Side-chain replacements in an antibody Fv against a DUF2528 family protein

A glutamate in a glycine-rich loop marks this site on the target, a DUF2528 family protein. Both chains of the antibody Fv reach it, and tryptophans from the target's loops lie nearby. The structures and all effects on binding come from a structure prediction model, so they are presumably sensible estimates, but none is a measurement.

Target sequence: MGNIKRYTVDYDWKAELEVEIDHDVMTEEKLHEINNFWSNSKSRIDKHGSVLNAVLIMLAQQSMLIGVSNDYNVYGVVSEFSWDEGNGQEGWPPMDGSEGIKITGFDTSGVFDTDDMTIKAS

Starting Fv: VH: QVQLVQSGAEVKKPGSSVKVSCKASGYTFTKYYANWVRQAPGQGLEYLGIIYTFLDFTNYNEKFKGRVTITADKSTSTAYMELSSLRSEDTAVYYCARKYPRTGSKDENTEVWGQGTMVTVSS VL: DVVMTQSPLSLPVTLGQPASISCRSSQSPLFPWLQYLRFWFQQRPGQSPRRLIYQLSNRDSGVPDRFSGSGSGTDFTLKISRVEAEDVGVYYCMQFLQGQETFGQGTKLEIK

This is the structural model for those sequences.
């Protein structure tokens, strides 16, 4: 509802995160609050071009590592950010859309693809 | 068997640096944040910083901006706190603690603190 | 800068009576979920700190049910329904707001 935009963060064809943001709810001020929770917030903005991009890339990095480490699908990753029953990730709002940001897709199936592996004798 | 074991006491001169280690055992190191807090003699608790050991995301107390660096070595399950440009008012016991990022199972949200590391700064 | 004001700083209590300690933040949480980044710690004489309450109202493992936490807006409170001799010590509130962990000054609880 409102100003909804969809974003895909792609990790070199190996993984992707799909995110939906309602910009009427997840305002630029709120994006800065997320980005400022962790050190080096200005550097991330400078590197990635905007606070939105900084947040999306941090979210993707955390989501992909959590998902690969635990063999999660999209539902498992979203549950790691859920504050229901006292769960949640420090520094992050829920990822179910209730705060204007929602993880809608998650795929790490290409991360350890043996077709991308090569062997060299040392 | 969840344990945090810190490096031993240190005596330092003003202007030098100290690096305190905190070795974790009995749990998955990358599942938790590593938190650093200090307590000067007769004083209250003071936050230094925190690291999400999984991604090396850090947060520091602004009072120590530029002086504190927190790192983690995932291969040895060890967190480190380095404080530079030491002053006499930095004399304190330095604690590490694991902080649970999720509130899921009650068993997983168990508090564990290291034994503390006394750092004395004197000329 | 977030400032935490803890009150009272000294709390003499008769055994078996209730006690209440409050903390006030200089700033309100920007989002509803940030209110859960509020904690209470106990430090008994000569011991390391111990977490009592995490995420506003959840008791840590082994914490008696006479301890309870609550709060909203800028304020949060620790209550002890019946003070026992073992409760002597210093109590610290803490919250994580604007990227910072901020501790209160401490409340020294004593048996009168």
């Amino acid at each position: 509802m409102g100003n909804i935009k969809r974003y895909t963060v792609d990790y070199d064809w190996k993984a992707e995160l799909e995110v939906e943001i309602d910009h009427d709810v997840m305002t630029e001020e709120k994006l800065h609050e997320i980005n400022n929770f962790w050190s080096n917030s200005k550097s991330r903005i400078d590197k990635h071009g905007s606070v939105l991009n900084a947040v999306l890339i941090m979210l993707a990095q955390q989501s992909m590592l959590i998902g690969v480490s635990n063999d999660y699908n999209v539902y498992g990753v979203v549950s790691e950010f859920s504050w229901d029953e006292g769960n949640g990730q420090e520094g992050w709002p829920p990822m179910d859309g209730s705060e204007g940001i929602k993880i809608t897709g998650f795929d790490t199936s290409g991360v350890f693809d043996t077709d991308d592996m090569t062997i060299k004798a040392s | 068997q969840v344990q945090l074991v810190q490096s031993g006491a240190e005596v330092k001169k003003p202007g030098s640096s100290v690096k305190v280690s905190c070795k974790a055992s009995g749990y998955t190191f990358t599942k938790y944040y590593a938190n650093w807090v200090r307590q000067a003699p007769g004083q209250g608790l003071e936050y230094l910083g925190i690291i999400y050991t999984f991604l090396d995301f850090t947060n520091y107390n602004e009072k120590f901006k530029g002086r504190v660096t927190i790192t983690a070595d995932k291969s040895t399950s060890t967190a480190y706190m380095e404080l530079s440009s030491l002053r006499s008012e930095d004399t304190a016991v330095y604690y590490c603690a694991r902080k649970y990022p999720r509130t899921g199972s009650k068993d997983e949200n168990t508090e564990v603190w290291g034994q503390g590391t006394m750092v004395t700064v004197s000329s | 800068d977030v400032v935490m004001t803890q009150s009272p700083l000294s709390l003499p209590v008769t055994l078996g009576q209730p006690a209440s300690i409050s903390c006030r933040s200089s700033q309100s949480p920007l989002f509803p979920w940030l209110q859960y980044l509020r904690f209470w710690f106990q430090q008994r004489p000569g011991q390391s700190p111990r977490r009592l309450i995490y995420q506003l109202s959840n008791r840590d493992s082994g914490v008696p049910d006479r301890f309870s936490g609550s709060g909203s807006g800028t304020d949060f409170t620790l209550k002890i329904s019946r003070v026992e001799a073992e409760d002597v010590g210093v109590y610290y509130c803490m919250q994580f707001l604007q990227g910072q962990e901020t501790f209160g000054q401490g409340t020294k609880l004593e048996i009168k």

Binder residues carry H: for the heavy chain or L: for the light chain, and target residues have no prefix. Numbering is sequential along each chain.

At the start, the glutamate, Glu90, forms a salt bridge with H:Lys99. CDR-H2 covers Trp38, Ser39 and the helix bearing Gln62 and Leu65, while the light chain meets Trp83 and the helix around Glu33. Each mutant is made from, and compared with, the best design so far, called the baseline.

The first mutant has tryptophan in place of H:Tyr33 and phenylalanine in place of L:Leu37. It is predicted to bind about as tightly as the start, which remains the baseline. Both larger side chains keep their partners, with H:Trp33 also reaching Phe37 and L:Phe37 reaching Gly91. Losses elsewhere, including the contact of L:Trp33 with Trp83, may offset these additions.

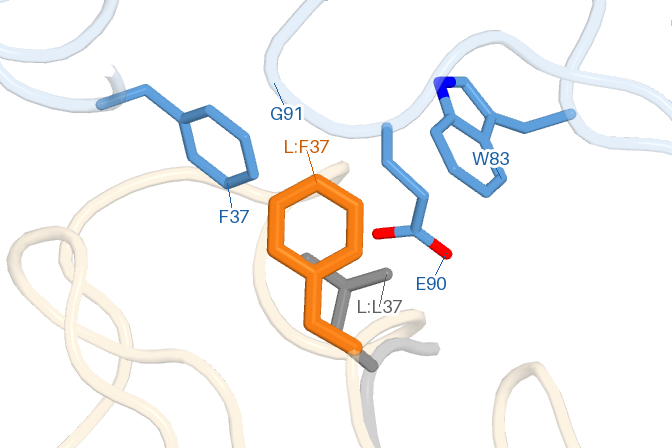
Phenylalanine in place of L:Leu37 near Trp83, Glu90 and Gly91, with the old side chain gray, the new one orange and target residues blue. Throughout, dashed lines are the polar contacts of just the one model drawn; the text counts only contacts that most of the models share.

Glycine in place of L:Leu30, in CDR-L1, leaves predicted binding about the same and is not kept. The leucine rests against Glu29 and Glu33, whereas glycine only grazes Glu33. A hydrophobic side chain probably earns little on this charged helix face.

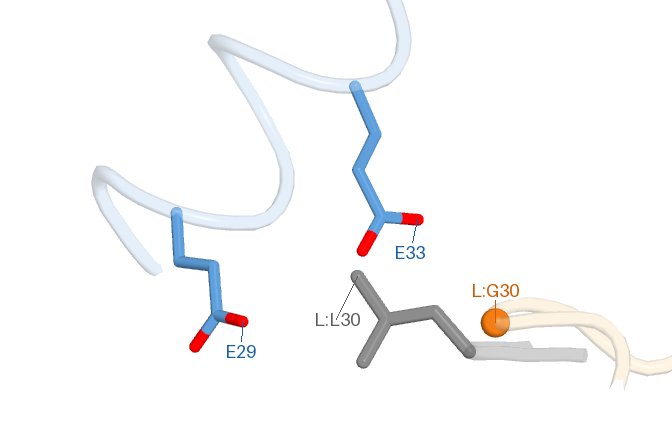
Glycine in place of L:Leu30, with Glu29 and Glu33.

With phenylalanine in place of H:Leu55 and tyrosine in place of L:Trp33, the Fv is predicted to bind far more tightly, and it becomes the baseline. In CDR-H2, phenylalanine meets Gln61, Gln62 and Leu65 as leucine does, but offers a broader surface, and nearby H:Tyr52 gains contact with Trp38 and a hydrogen bond to Gln62. L:Tyr33 gives up Pro94 and Glu99 but hydrogen-bonds to the backbone of Gly91 and Trp92. This mutant alone cannot apportion the gain.

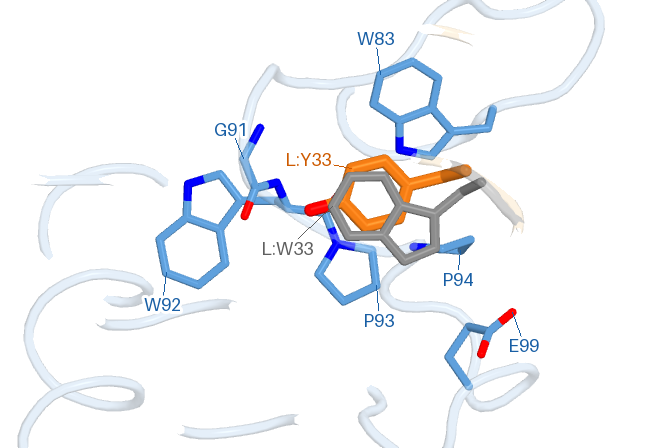
Tyrosine in place of L:Trp33, with Trp83, Gly91, Trp92 and Pro93.

Asparagine in place of H:Tyr52, together with leucine in place of L:Gln55, is predicted to weaken binding, so the baseline stands. The short asparagine hardly reaches Trp38 or Gln62 and loses the hydrogen bond to the latter. In the light framework, leucine still touches Gly86, but its side chain cannot bond to that backbone as glutamine does. Either loss could matter.

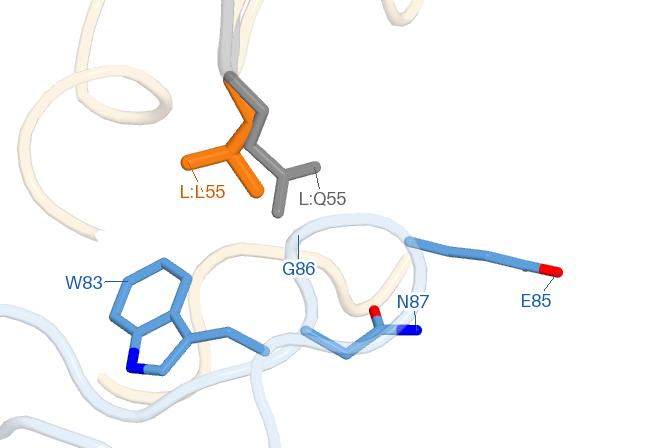
Leucine in place of L:Gln55, with Trp83, Gly86 and Asn87.

The next mutant alters CDR-H3, with arginine in place of H:Lys99 and glycine in place of H:Thr103. It is predicted to bind more tightly, and both replacements are kept. Arginine preserves the salt bridge to Glu90. Glycine drops the threonine's contacts with Gly86 and Glu90 but retains the backbone bond to Gly88, while H:Gly104 now pairs with the Gly86 backbone. The benefit may lie in arginine's broader charged group, a better fit between the loops, or both.

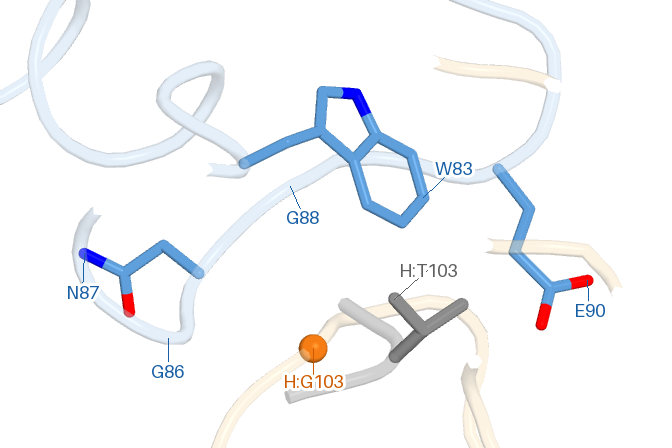
Glycine in place of H:Thr103, with Gly86, Gly88 and Glu90.

Glycine in place of H:Arg102 is predicted to tighten binding and joins the baseline. The arginine lies against Gln89, while glycine only brushes Gly88 and Gln89. New hydrogen bonds link the L:Tyr33 backbone to Glu99 and L:Gln55 to the Asn87 backbone. Since the position itself loses contact, a plausible reading is that a smaller, more flexible residue lets the surrounding interface settle.

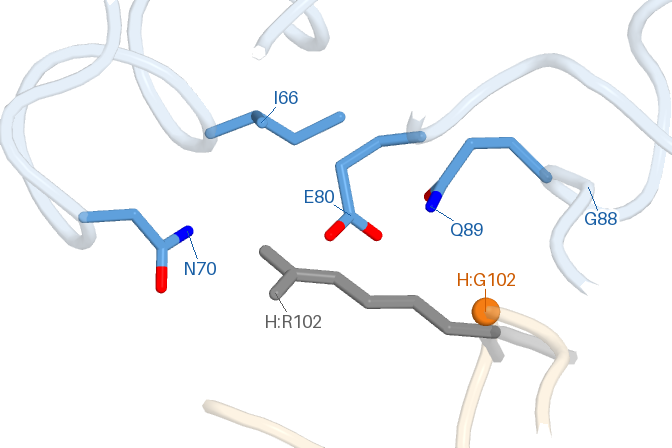
Glycine in place of H:Arg102, with Glu80, Gly88 and Gln89.

A mutant combining asparagine in place of H:Tyr52, leucine in place of H:Gly102 and arginine in place of L:Pro32 is predicted to bind more weakly and is set aside. The new residues make hydrogen bonds to Gln62, Gln89 and Glu99 respectively, but the Fv shifts on the target. Position H:52 leaves Trp38, and CDR-H3 loses its salt bridge to Glu90 and its backbone pairing with Gly88 and Glu90. That disruption is the likely cost, though no single replacement can be blamed.

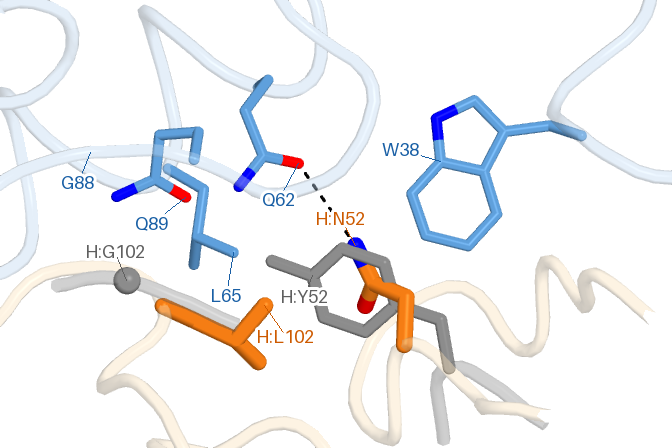
Asparagine in place of H:Tyr52 and leucine in place of H:Gly102, with Trp38, Gln62, Gly88 and Gln89.

Isoleucine in place of L:Leu30 makes little difference to predicted binding, and leucine stays. The two isomers cover the same residues, Glu29, Lys30 and Glu33. Like the earlier glycine, this suggests a tolerant position.

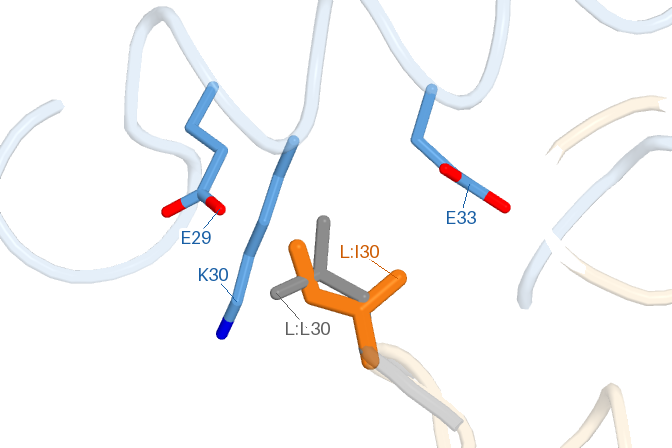
Isoleucine in place of L:Leu30, with Glu29, Lys30 and Glu33.

Next come isoleucine in place of L:Tyr36, glycine in place of L:Phe39 and asparagine in place of L:Phe96. The mutant is predicted to bind more weakly, and none is kept. Isoleucine still meets Trp83, but glycine loses a faint contact with Glu90, and asparagine in CDR-L3 scarcely reaches the target's Phe37. Removing these rings may cost both hydrophobic contact and internal support for the binder's loops.

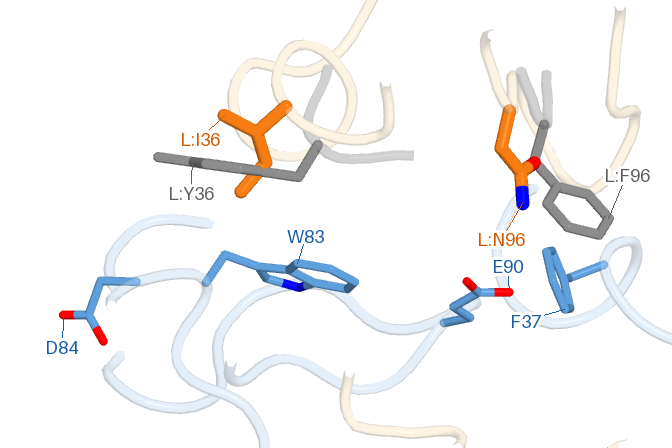
Isoleucine in place of L:Tyr36 and asparagine in place of L:Phe96, with Phe37, Trp83 and Glu90.

Tyrosine in place of H:Phe55 gives weaker predicted binding, so phenylalanine remains. The ring still lies on Gln61 and Leu65 and even adds a hydrogen bond to Gln62, so the contacts do not explain the result. Possibly the hydroxyl costs more to remove from water than its bond repays.

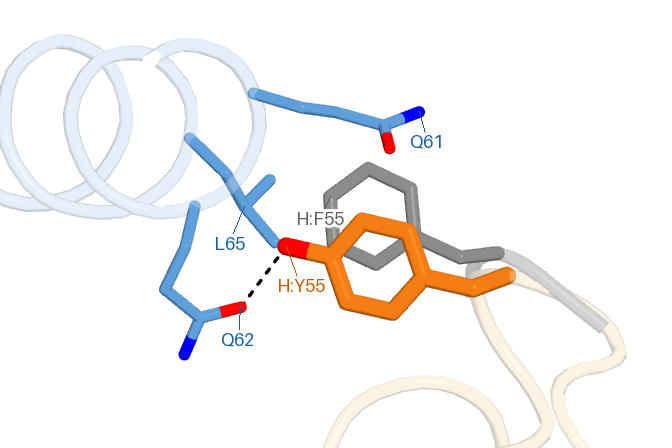
Tyrosine in place of H:Phe55, with Gln61, Gln62 and Leu65.

With alanine in place of H:Tyr52 and glutamate in place of L:Tyr33, the Fv is predicted to bind more weakly, and the baseline holds. Alanine touches Trp38 but loses Gln62. Glutamate gives up the tyrosine's bonds to the Gly91 and Trp92 backbone and brings a negative charge close to Glu99. Lost hydrogen bonds and charge repulsion may both contribute.

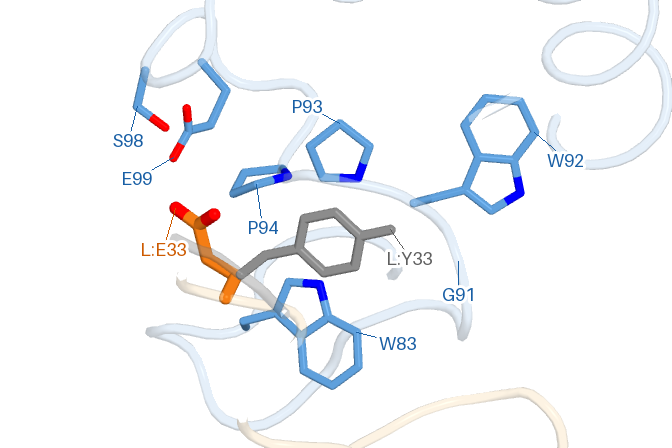
Glutamate in place of L:Tyr33, with Trp83, Gly91, Trp92, Pro94 and Glu99.

Another mutant carries tyrosine in place of H:Lys106, histidine in place of L:Gln55 and isoleucine in place of L:Phe96. It is predicted to bind more tightly and becomes the baseline. In CDR-H3, tyrosine forfeits the lysine's salt bridge to Glu80 and finds no lasting partner. Histidine stays against Trp83 and trades a bond to the Asn87 backbone for one to Glu90. Isoleucine keeps contact with Phe37, while nearby L:Gln98 gains a hydrogen bond to Glu33 and touches Asn36. The new polar contacts may account for the gain, but the replacements cannot be credited separately.

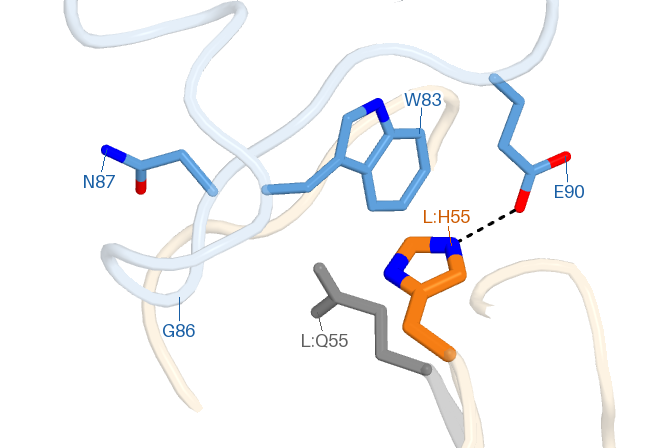
Histidine in place of L:Gln55, with Trp83, Asn87 and Glu90.

Tryptophan in place of L:Tyr33, the starting residue restored, is predicted to bind about equally well, and tyrosine stays. The larger ring loses the hydrogen bonds to Gly91 and Trp92 but spreads onto Pro94 and Glu99, apparently an even trade. This hints that H:Phe55 supplies much of the earlier large gain, although the surrounding design now differs.

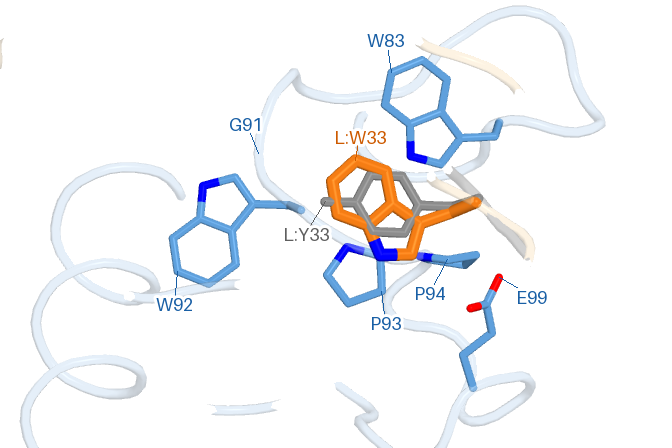
Tryptophan in place of L:Tyr33, with Trp83, Gly91, Trp92, Pro94 and Glu99.

Alanine in place of H:Tyr52, serine in place of L:Pro32 and glutamine in place of L:His55 together weaken predicted binding and are dropped. Alanine again loses Gln62, and glutamine exchanges the bond to Glu90 for one to the Asn87 backbone. Serine bonds to Glu99 through its backbone where proline simply rests against it. The lost bonds to Gln62 and Glu90 are plausible causes.

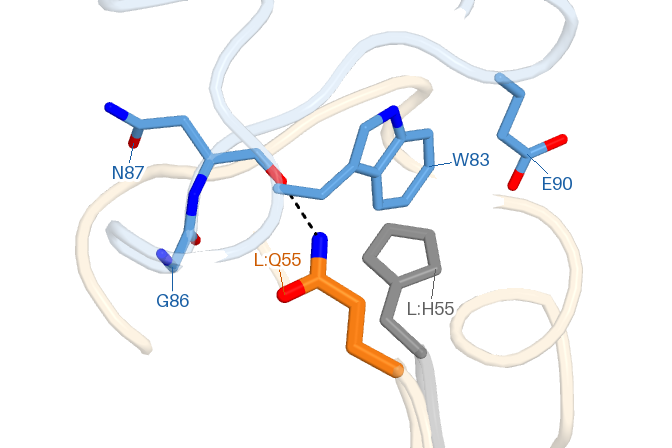
Glutamine in place of L:His55, with Trp83, Asn87 and Glu90.

The mutant with arginine in place of H:Tyr52 and isoleucine in place of H:Thr58 is predicted to bind more weakly and is not carried forward. Arginine still touches Trp38 and bonds to Gln62, and isoleucine keeps the backbone bonds to Ser39, so the contacts explain little. A flexible, charged side chain may be a poor substitute for a rigid ring, or the loss of threonine may matter.

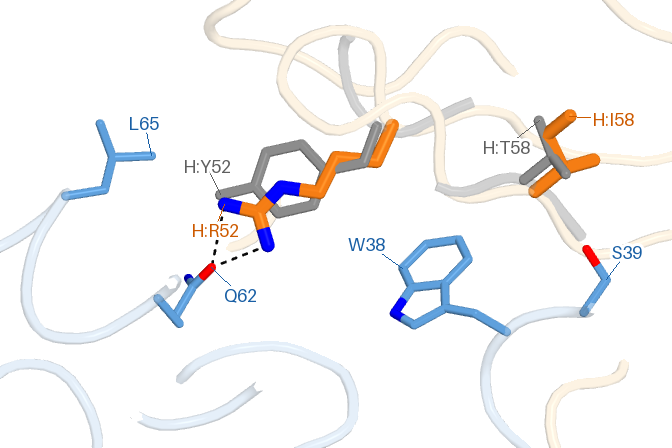
Arginine in place of H:Tyr52 and isoleucine in place of H:Thr58, with Trp38, Ser39 and Gln62.

Pairing isoleucine in place of H:Thr58 with valine in place of H:Asn59 gives weaker predicted binding, leaving the baseline unchanged. The bonds to Ser39 survive, but valine swaps the asparagine's hydrogen bond to the Phe37 backbone for a nonpolar contact with Trp38. That may be the cost, though H:Ile58 is shared with the previous mutant and could contribute to both results.

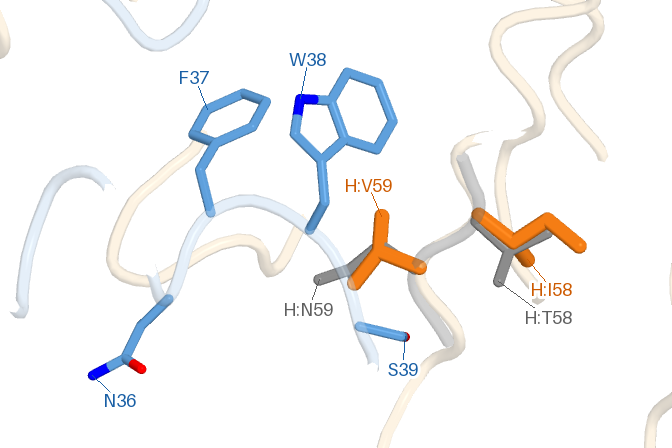
Valine in place of H:Asn59 and isoleucine in place of H:Thr58, with Phe37, Trp38 and Ser39.

Glycine in place of H:Pro101 is predicted to bind about as tightly as the baseline, and proline is retained. H:Tyr33 loses touch with Glu90, but the backbone bond from H:101 to Glu90 persists, which probably explains the tolerance.

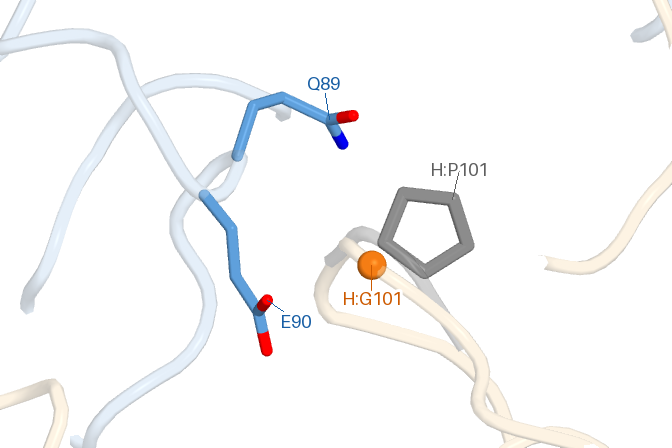
Glycine in place of H:Pro101, with Gln89 and Glu90.

The best design of the series differs from the start at H:Phe55, H:Arg99, H:Gly102, H:Gly103, H:Tyr106, L:Tyr33, L:His55 and L:Ile96. It is predicted to bind far more tightly than the start, and its interface is modelled with confidence.

Final Fv: VH: QVQLVQSGAEVKKPGSSVKVSCKASGYTFTKYYANWVRQAPGQGLEYLGIIYTFFDFTNYNEKFKGRVTITADKSTSTAYMELSSLRSEDTAVYYCARRYPGGGSYDENTEVWGQGTMVTVSS VL: DVVMTQSPLSLPVTLGQPASISCRSSQSPLFPYLQYLRFWFQQRPGQSPRRLIYHLSNRDSGVPDRFSGSGSGTDFTLKISRVEAEDVGVYYCMQILQGQETFGQGTKLEIK

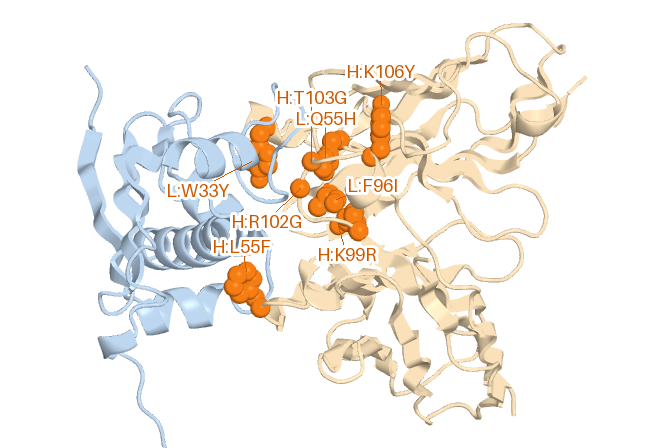
The whole final complex, with the target pale blue, the binder pale orange and side chains that differ from the start as orange spheres.

Against Trp38 and the helix bearing Gln62 and Leu65, the predictions favor an aromatic CDR-H2, with phenylalanine at H:55 and tyrosine at H:52. Every mutant lacking H:Tyr52 fares worse, though each carries other replacements too. H:Thr58 and H:Asn59, which bond to Ser39 and the Phe37 backbone, are best kept as a pair.

Around Glu90, they favor a positive side chain at H:99 and glycines at H:102 and H:103, with CDR-H3 meeting the target loop backbone to backbone. Of these, only the benefit of H:Gly102 is seen in isolation. The best light chain adds a hydrogen bond to Glu90 from L:His55, a hydrophobic side chain at L:96 against Phe37, and an aromatic at L:33 against Trp83 and Pro93, where tyrosine and tryptophan serve about equally. Positions L:30 and H:101 tolerate the replacements tried.

The predictions argue against tyrosine at H:55 and arginine at H:102. Less directly, they argue against a negative charge near Glu99, stripping several light-chain rings at once, and changes that pull CDR-H3 away from Gly88 and Glu90.